Designing a minibinder against an RNA polymerase alpha C-terminal domain protein

The starting design is a helical minibinder of 78 residues, set against a Chryseobacterium protein containing an RNA polymerase alpha subunit C-terminal domain. All structures and effects on binding described here are inferred by computation, not observed.

Target sequence: MYAVSYDAEDDFLLGVIAIPARRALKKEKIDSLEKLSDYSEKEILQLHGFGKNTVMKLKDHMKEHQMCFKET

Starting binder: SPVISPEFEARAREQAARYGISENKGLNIVRVLAERDKKSPEEIERRFRAGERLMSPELRGANRAILAEYLRLLRAAQ

Predicted starting complex, target first:
């Protein structure tokens, strides 16, 4: 039964960043802040849907949860 | 920060290795602490507790060890 797992992936960062950015993270298989912390800010800026404003929102959200991007 | 030094960063890398997480994640923990060095120990602990829910057991363990060392050094400096 394959229909059961996709809802959890759709909720990651809901309300924090916009749909194009969330889709980009899903495509890269980044589904947690812990996995995000393996990437630098510069690397994330290169993804479709990520401009400076979106990255800053994500960075602030990560800090609220004791996480941050990798050092460049 | 008077507590965050190259020596402290080296210990954070060691704790990361001990808990089986990347040295980068160990240094990330230090960077979050550095951005909070003007906050009270109570506020630092409160923010850490808020973030723990999203951590793997390994990351949580490393975070706790590094925070404990930070607080020990902070108390020693008082």
């Amino acid at each position: 039964m394959y229909a059961v797992s996709y809802d959890a992936e759709d909720d990651f960062l809901l309300g924090v960043i916009a749909i194009p950015a969330r889709r980009a993270l899903k495509k890269e298989k980044i589904d947690s802040l812990e996995k995000l912390s393996d990437y630098s800010e510069k690397e994330i800026l290169q993804l479709h849907g990520f401009g400076k404003n979106t990255v800053m929102k994500l960075k602030d959200h990560m800090k609220e949860h004791q996480m941050c991007f990798k050092e460049t | 920060s008077p507590v965050i030094s190259p020596e402290f960063e080296a210990r954070a890398r060691e704790q990361a290795a001990r808990y089986g997480i990347s040295e980068n994640k160990g240094l990330n923990i230090v960077r979050v602490l550095a951005e909070r060095d003007k906050k009270s120990p109570e506020e630092i602990e409160r923010r850490f507790r808020a973030g723990e829910r999203l951590m793997s057991p390994e990351l949580r363990g490393a975070n706790r060890a590094i925070l404990a060392e930070y607080l020990r050094l902070l108390r020693a400096a008082q």

The binder's second helix lays N24, K25, N28, R31, V32, E35 and R36 across the target, meeting its helical residues E34, S37, D38 and K63 and its loop from Q66 to E71. Binder L54 rests against target H65, while binder S56 and L59 meet target E34. Each candidate is made from, and compared with, the best design so far, called the parent.

1. What does R47A do, when this arginine in the binder's third helix only grazes target Q66? The mutation is predicted to be tolerated, with no real change, and the parent stays. Alanine grazes Q66 too, suggesting that the long side chain adds little here.

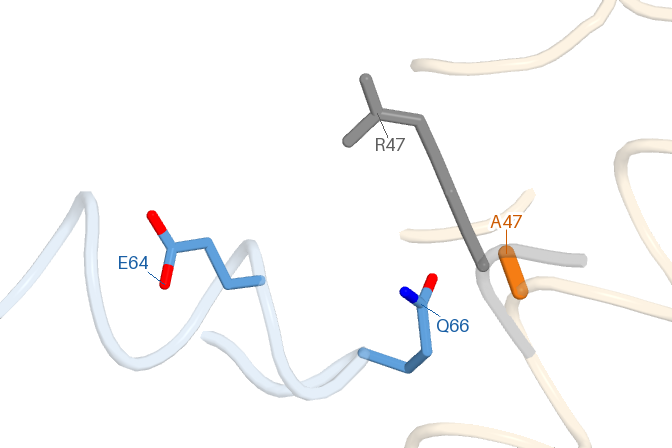
R47A near target E64 and Q66, with the old side chain gray, the new one orange and target residues blue. Dashes in these pictures mark polar contacts in a single prediction; some don't hold up in repeat predictions, and the text doesn't count them.

2. Binder R31 lies against target C68 and E71, forms a salt bridge with E71 and hydrogen bonds to the F69 backbone, so what follows from R31Q? It is predicted to be severely damaging. No reliable binding pose emerges, perhaps because glutamine lacks arginine's charge and reach.

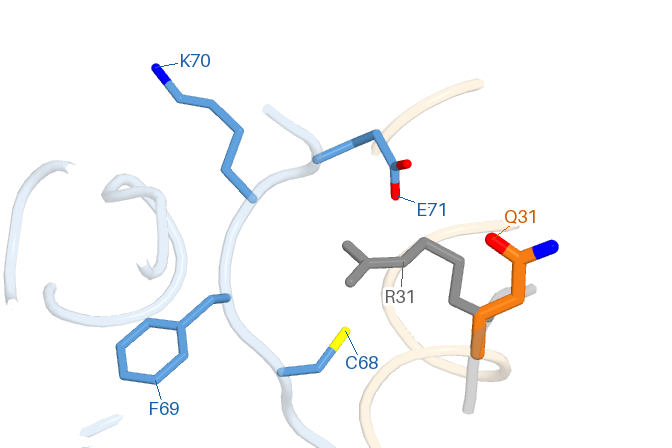
R31Q laid onto the parent's pose, beside target C68, F69, K70 and E71.

3. How about N28Y, where the asparagine touches target C68 and hydrogen bonds to the backbones of S37 and C68? The prediction is heavy damage, and the binder cannot be placed with confidence. A bulky ring probably cannot reproduce the close backbone bonds of a small amide.

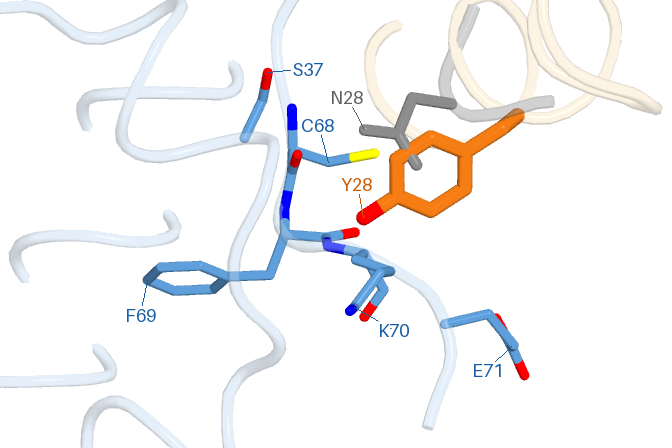
N28Y laid onto the parent's pose, near target S37 and C68 through E71.

4. Binder V32 nestles against target Q66 and M67, so how does V32L fare? Although it keeps the position hydrophobic, it is predicted to be very damaging. There is no dependable pose to inspect, but leucine's extra length and different branching may fit the loop poorly.

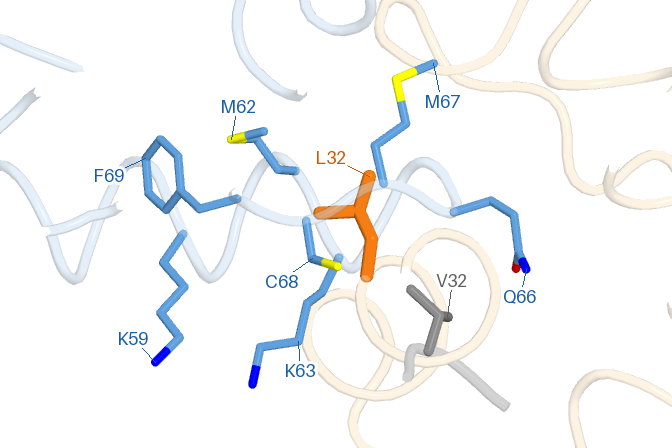
V32L on the parent's pose, with target residues including Q66, M67 and C68.

5. What if V32F offers an aromatic ring to those same target residues, Q66 and M67? This too is predicted to be severely damaging. The placement is uncertain, and a plausible reading is that the ring needs more room than the site affords.

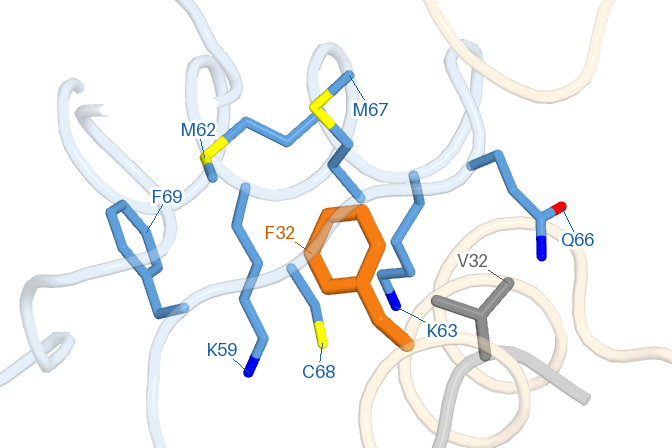
V32F on the parent's pose, with target residues including M62, Q66 and M67.

6. And V32R, which trades valine's contact with target Q66 and M67 for a flexible, charged chain? Heavy damage is predicted, with no convincing pose. Arginine may crowd the loop while bringing a charge where it is costly to bury.

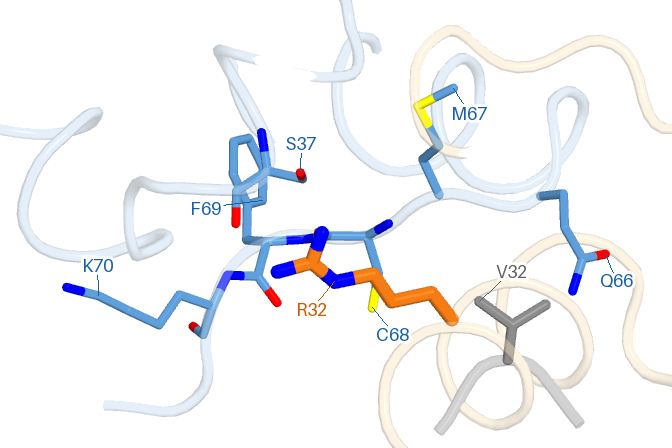
V32R on the parent's pose, near target S37 and Q66 through K70.

7. What happens with M55T, in the loop after the binder's third helix, where methionine only brushes target E34, H65, Q66 and M67? The mutation is predicted to be strongly damaging, leaving no reliable pose. Such light contacts do not explain the result, though methionine may help shape the binder's own loop.

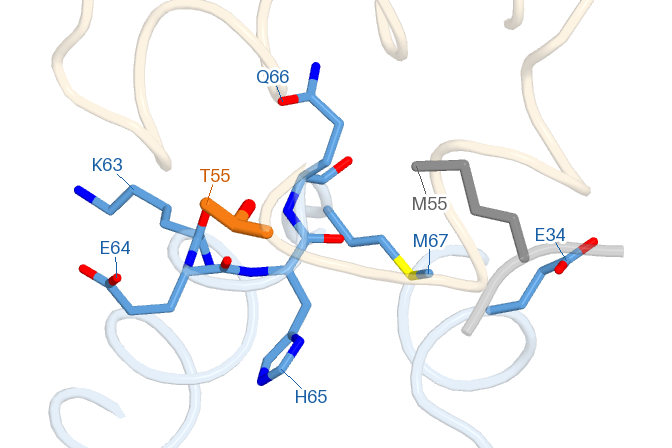
M55T on the parent's pose, near target E34 and K63 through M67.

8. Binder K25 leans on target E34 and forms a salt bridge with D38, so what comes of K25N? It is predicted to be damaging, though less so than the valine replacements. The pose is unsettled, and the likely cost is the charge pair, which short, neutral asparagine cannot make.

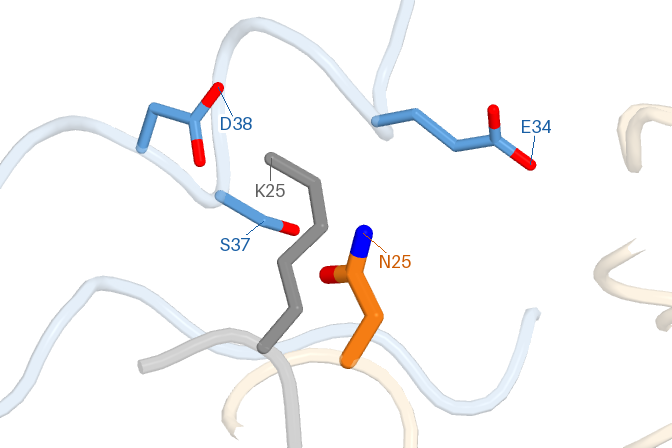
K25N beside target E34, S37 and D38.

9. What does V32A do by shrinking the side chain that meets target Q66 and M67? It is predicted to be severely damaging, with no trustworthy placement. Since smaller and larger replacements all lose, the site seems to need valine's particular size and shape.

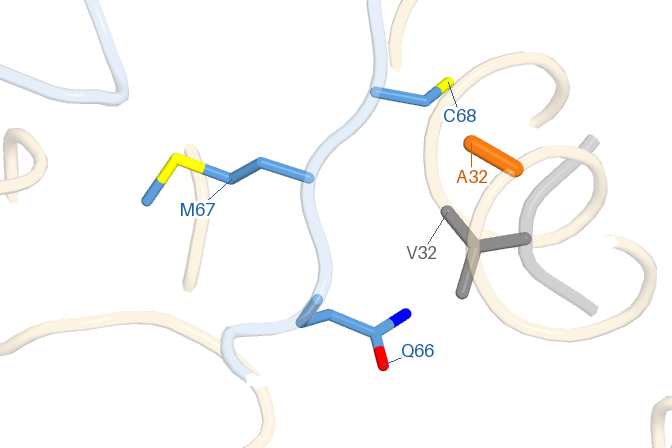
V32A on the parent's pose, beside target Q66, M67 and C68.

10. How does G51S+S56Y fare, given that glycine in the third helix skims target H65 and Q66, and the loop serine hydrogen bonds to target E34 through both backbone and side chain? The pair is predicted to be very damaging and yields no clear pose. Tyrosine may disrupt the bonds to E34, but neither mutation can be blamed separately.

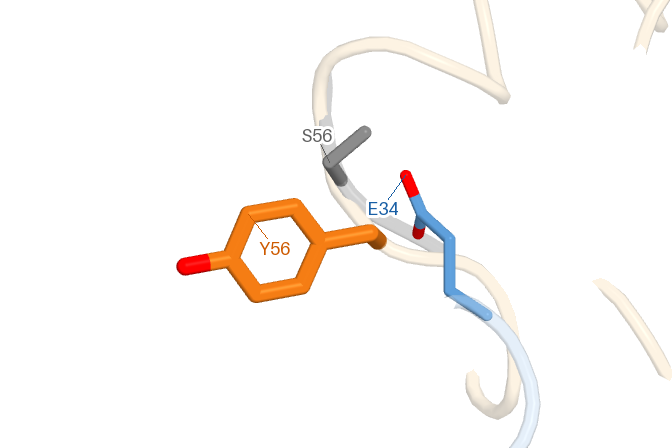
S56Y on the parent's pose, beside target E34.

11. With N28R, what happens when another hydrogen bond donor faces the backbones of target S37 and C68? Severe damage is predicted, and the binder finds no settled position. Taken with the tyrosine result, this suggests that asparagine's short reach and geometry matter.

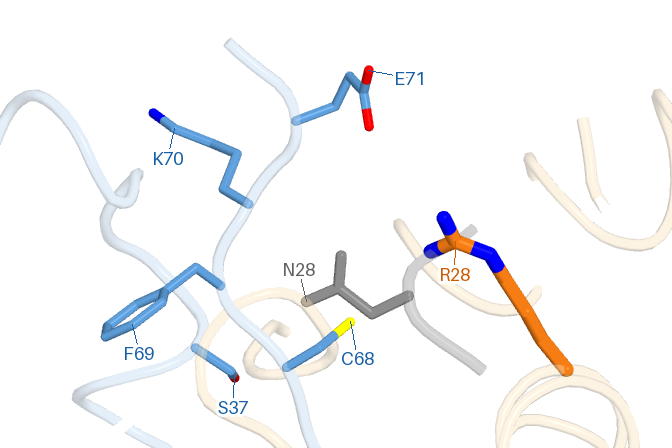
N28R on the parent's pose, near target S37 and C68 through E71.

12. What of L54G+S56N, changing both the leucine against target H65 and the serine bonded to target E34? Together they are predicted to be highly damaging, without a dependable pose. Glycine removes a packing surface and may loosen the third helix, while asparagine may misalign the bonds to E34; either could be responsible.

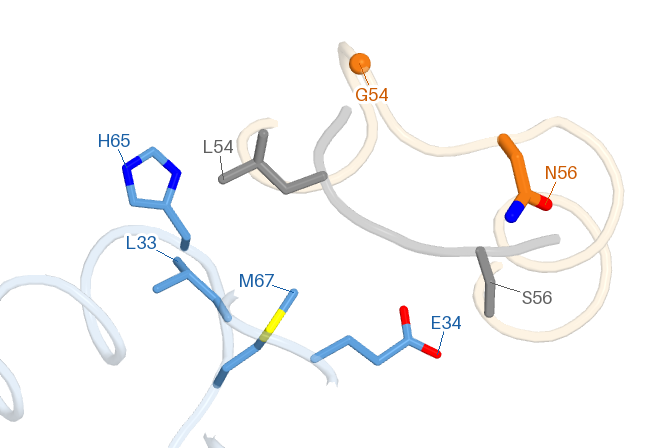
L54G+S56N on the parent's pose, near target L33, E34, H65 and M67.

13. Binder R36 hydrogen bonds to target Q66 and the backbone of K63, so where does R36N lead? It is predicted to be advantageous, and this candidate becomes the parent. Asparagine merely brushes Q66, so the contacts do not explain the gain. Possibly holding a long, charged chain in place costs more than its bonds return.

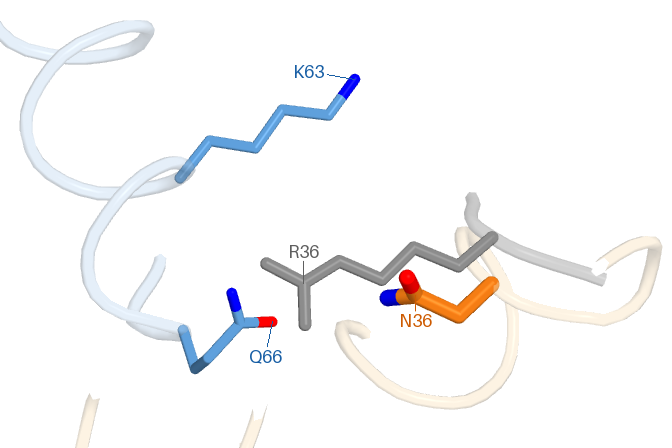
R36N beside target K63 and Q66.

14. What does L54A+L59D do, when the first leucine rests on target H65 and the second, in the binder's fourth helix, on target E34? The combination is predicted to be severely damaging, and no reliable pose results. Aspartate may repel E34 and alanine may cover H65 poorly, but their effects are not separated.

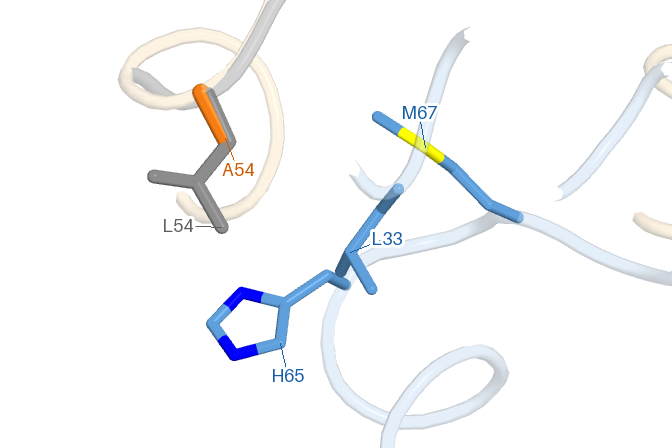
L54A on the parent's pose, near target L33, H65 and M67.

15. In the current parent, K25 hydrogen bonds to target S37 and the E34 backbone and pairs with D38, so how does K25Q turn out? It is predicted to be very damaging, with the placement in doubt. Both neutral amides have now lost here, which points to a need for lysine's charge, and perhaps its length.

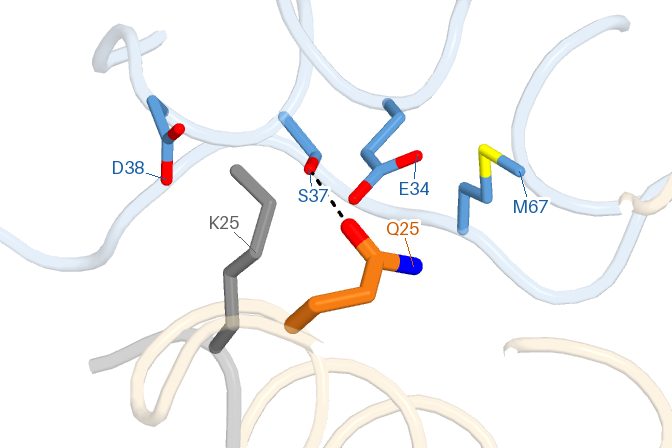
K25Q near target E34, S37, D38 and M67.

16. What does G51A do by adding a methyl group where glycine hardly reaches target H65? It is predicted to be strongly advantageous and joins R36N in the parent. Alanine packs against target Q66, which also gains a hydrogen bond from binder N36 and contact with binder R47, while binder N24 bonds to the target's S37 backbone. The methyl probably fills a gap and steadies the third helix.

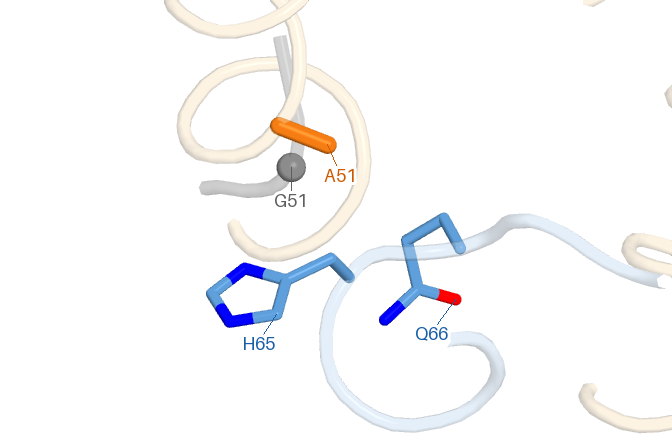
G51A beside target H65 and Q66.

17. What should we expect from R31Q+R47A, now that R31 touches and forms a salt bridge with target E71, and R47 lies against target Q66? The pair is predicted to be advantageous, and both mutations are carried forward. Binder Q31 packs against target C68, A47 keeps the contact with Q66, and binder A51 gains one with target H65. Binder N24 and N28 lose their bonds to the target backbone at S37 and C68 respectively, and binder K25 stops packing against target E34. Since R31Q alone is so damaging in the starting design, its effect seems to depend on the surrounding mutations, and neither member of the pair earns sole credit.

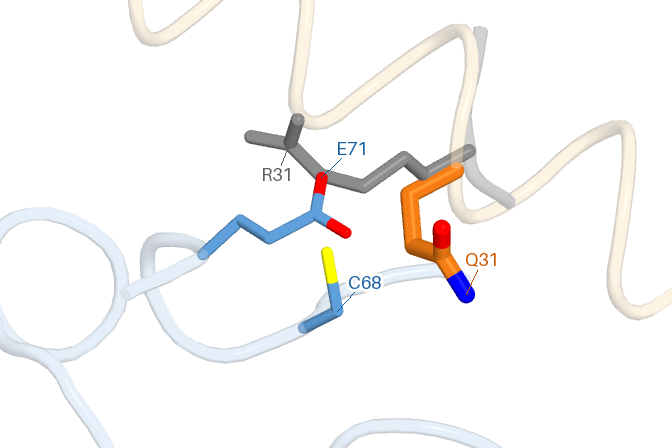
R31Q beside target C68 and E71.

18. How does R53L fare, at a position in the third helix where arginine just grazes target H65? It is predicted to be damaging, so the parent stays. Leucine makes no lasting contact with the target and may simply leave a hydrophobic group exposed to water.

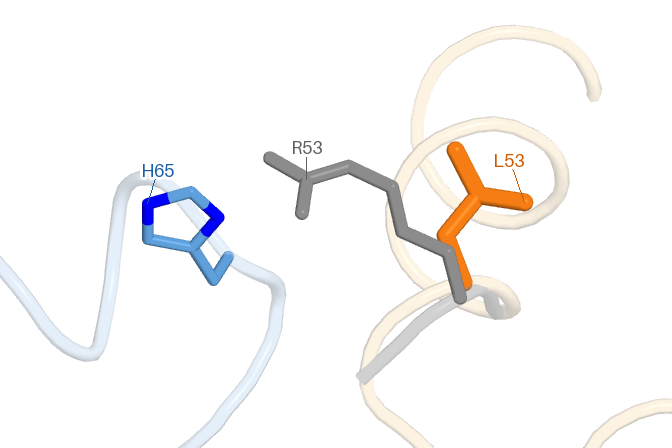
R53L near target H65.

The best design is candidate 17, carrying R31Q+R36N+R47A+G51A. It is predicted to be far better than the start, and its interface is modelled with confidence.

Final binder: SPVISPEFEARAREQAARYGISENKGLNIVQVLAENDKKSPEEIERAFRAAERLMSPELRGANRAILAEYLRLLRAAQ

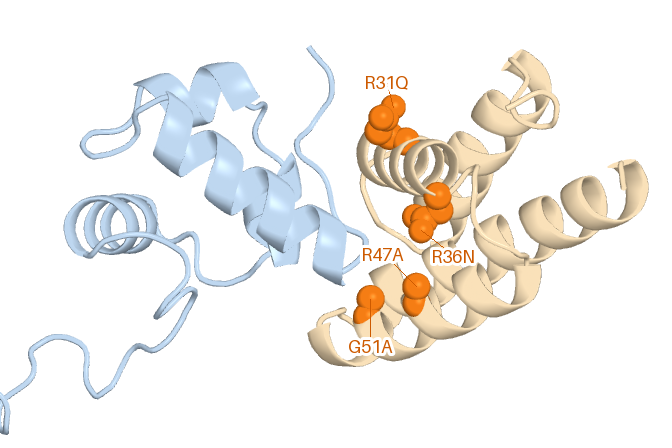
The final complex, with the target pale blue, the binder pale orange and the side chains changed by R31Q+R36N+R47A+G51A as orange spheres.

What, then, does this target want? Along the binder's second helix, the predictions favor lysine at 25 to pair with target D38, a compact asparagine at 28 to bond with the target's S37 backbone, and valine at 32 against target Q66, M67 and C68. They prefer asparagine to arginine at 36, and accept glutamine at 31 in the company of the other retained mutations. On the third helix, they favor alanine at 51 against target H65 and Q66, with alanine sufficing at 47. They also favor keeping binder M55 against target M67 and, on the evidence of paired mutations only, binder L54 against target H65 and binder S56 and L59 against target E34. They argue against resizing binder V32, enlarging N28, neutralizing K25, shortening M55 to threonine or putting leucine at 53.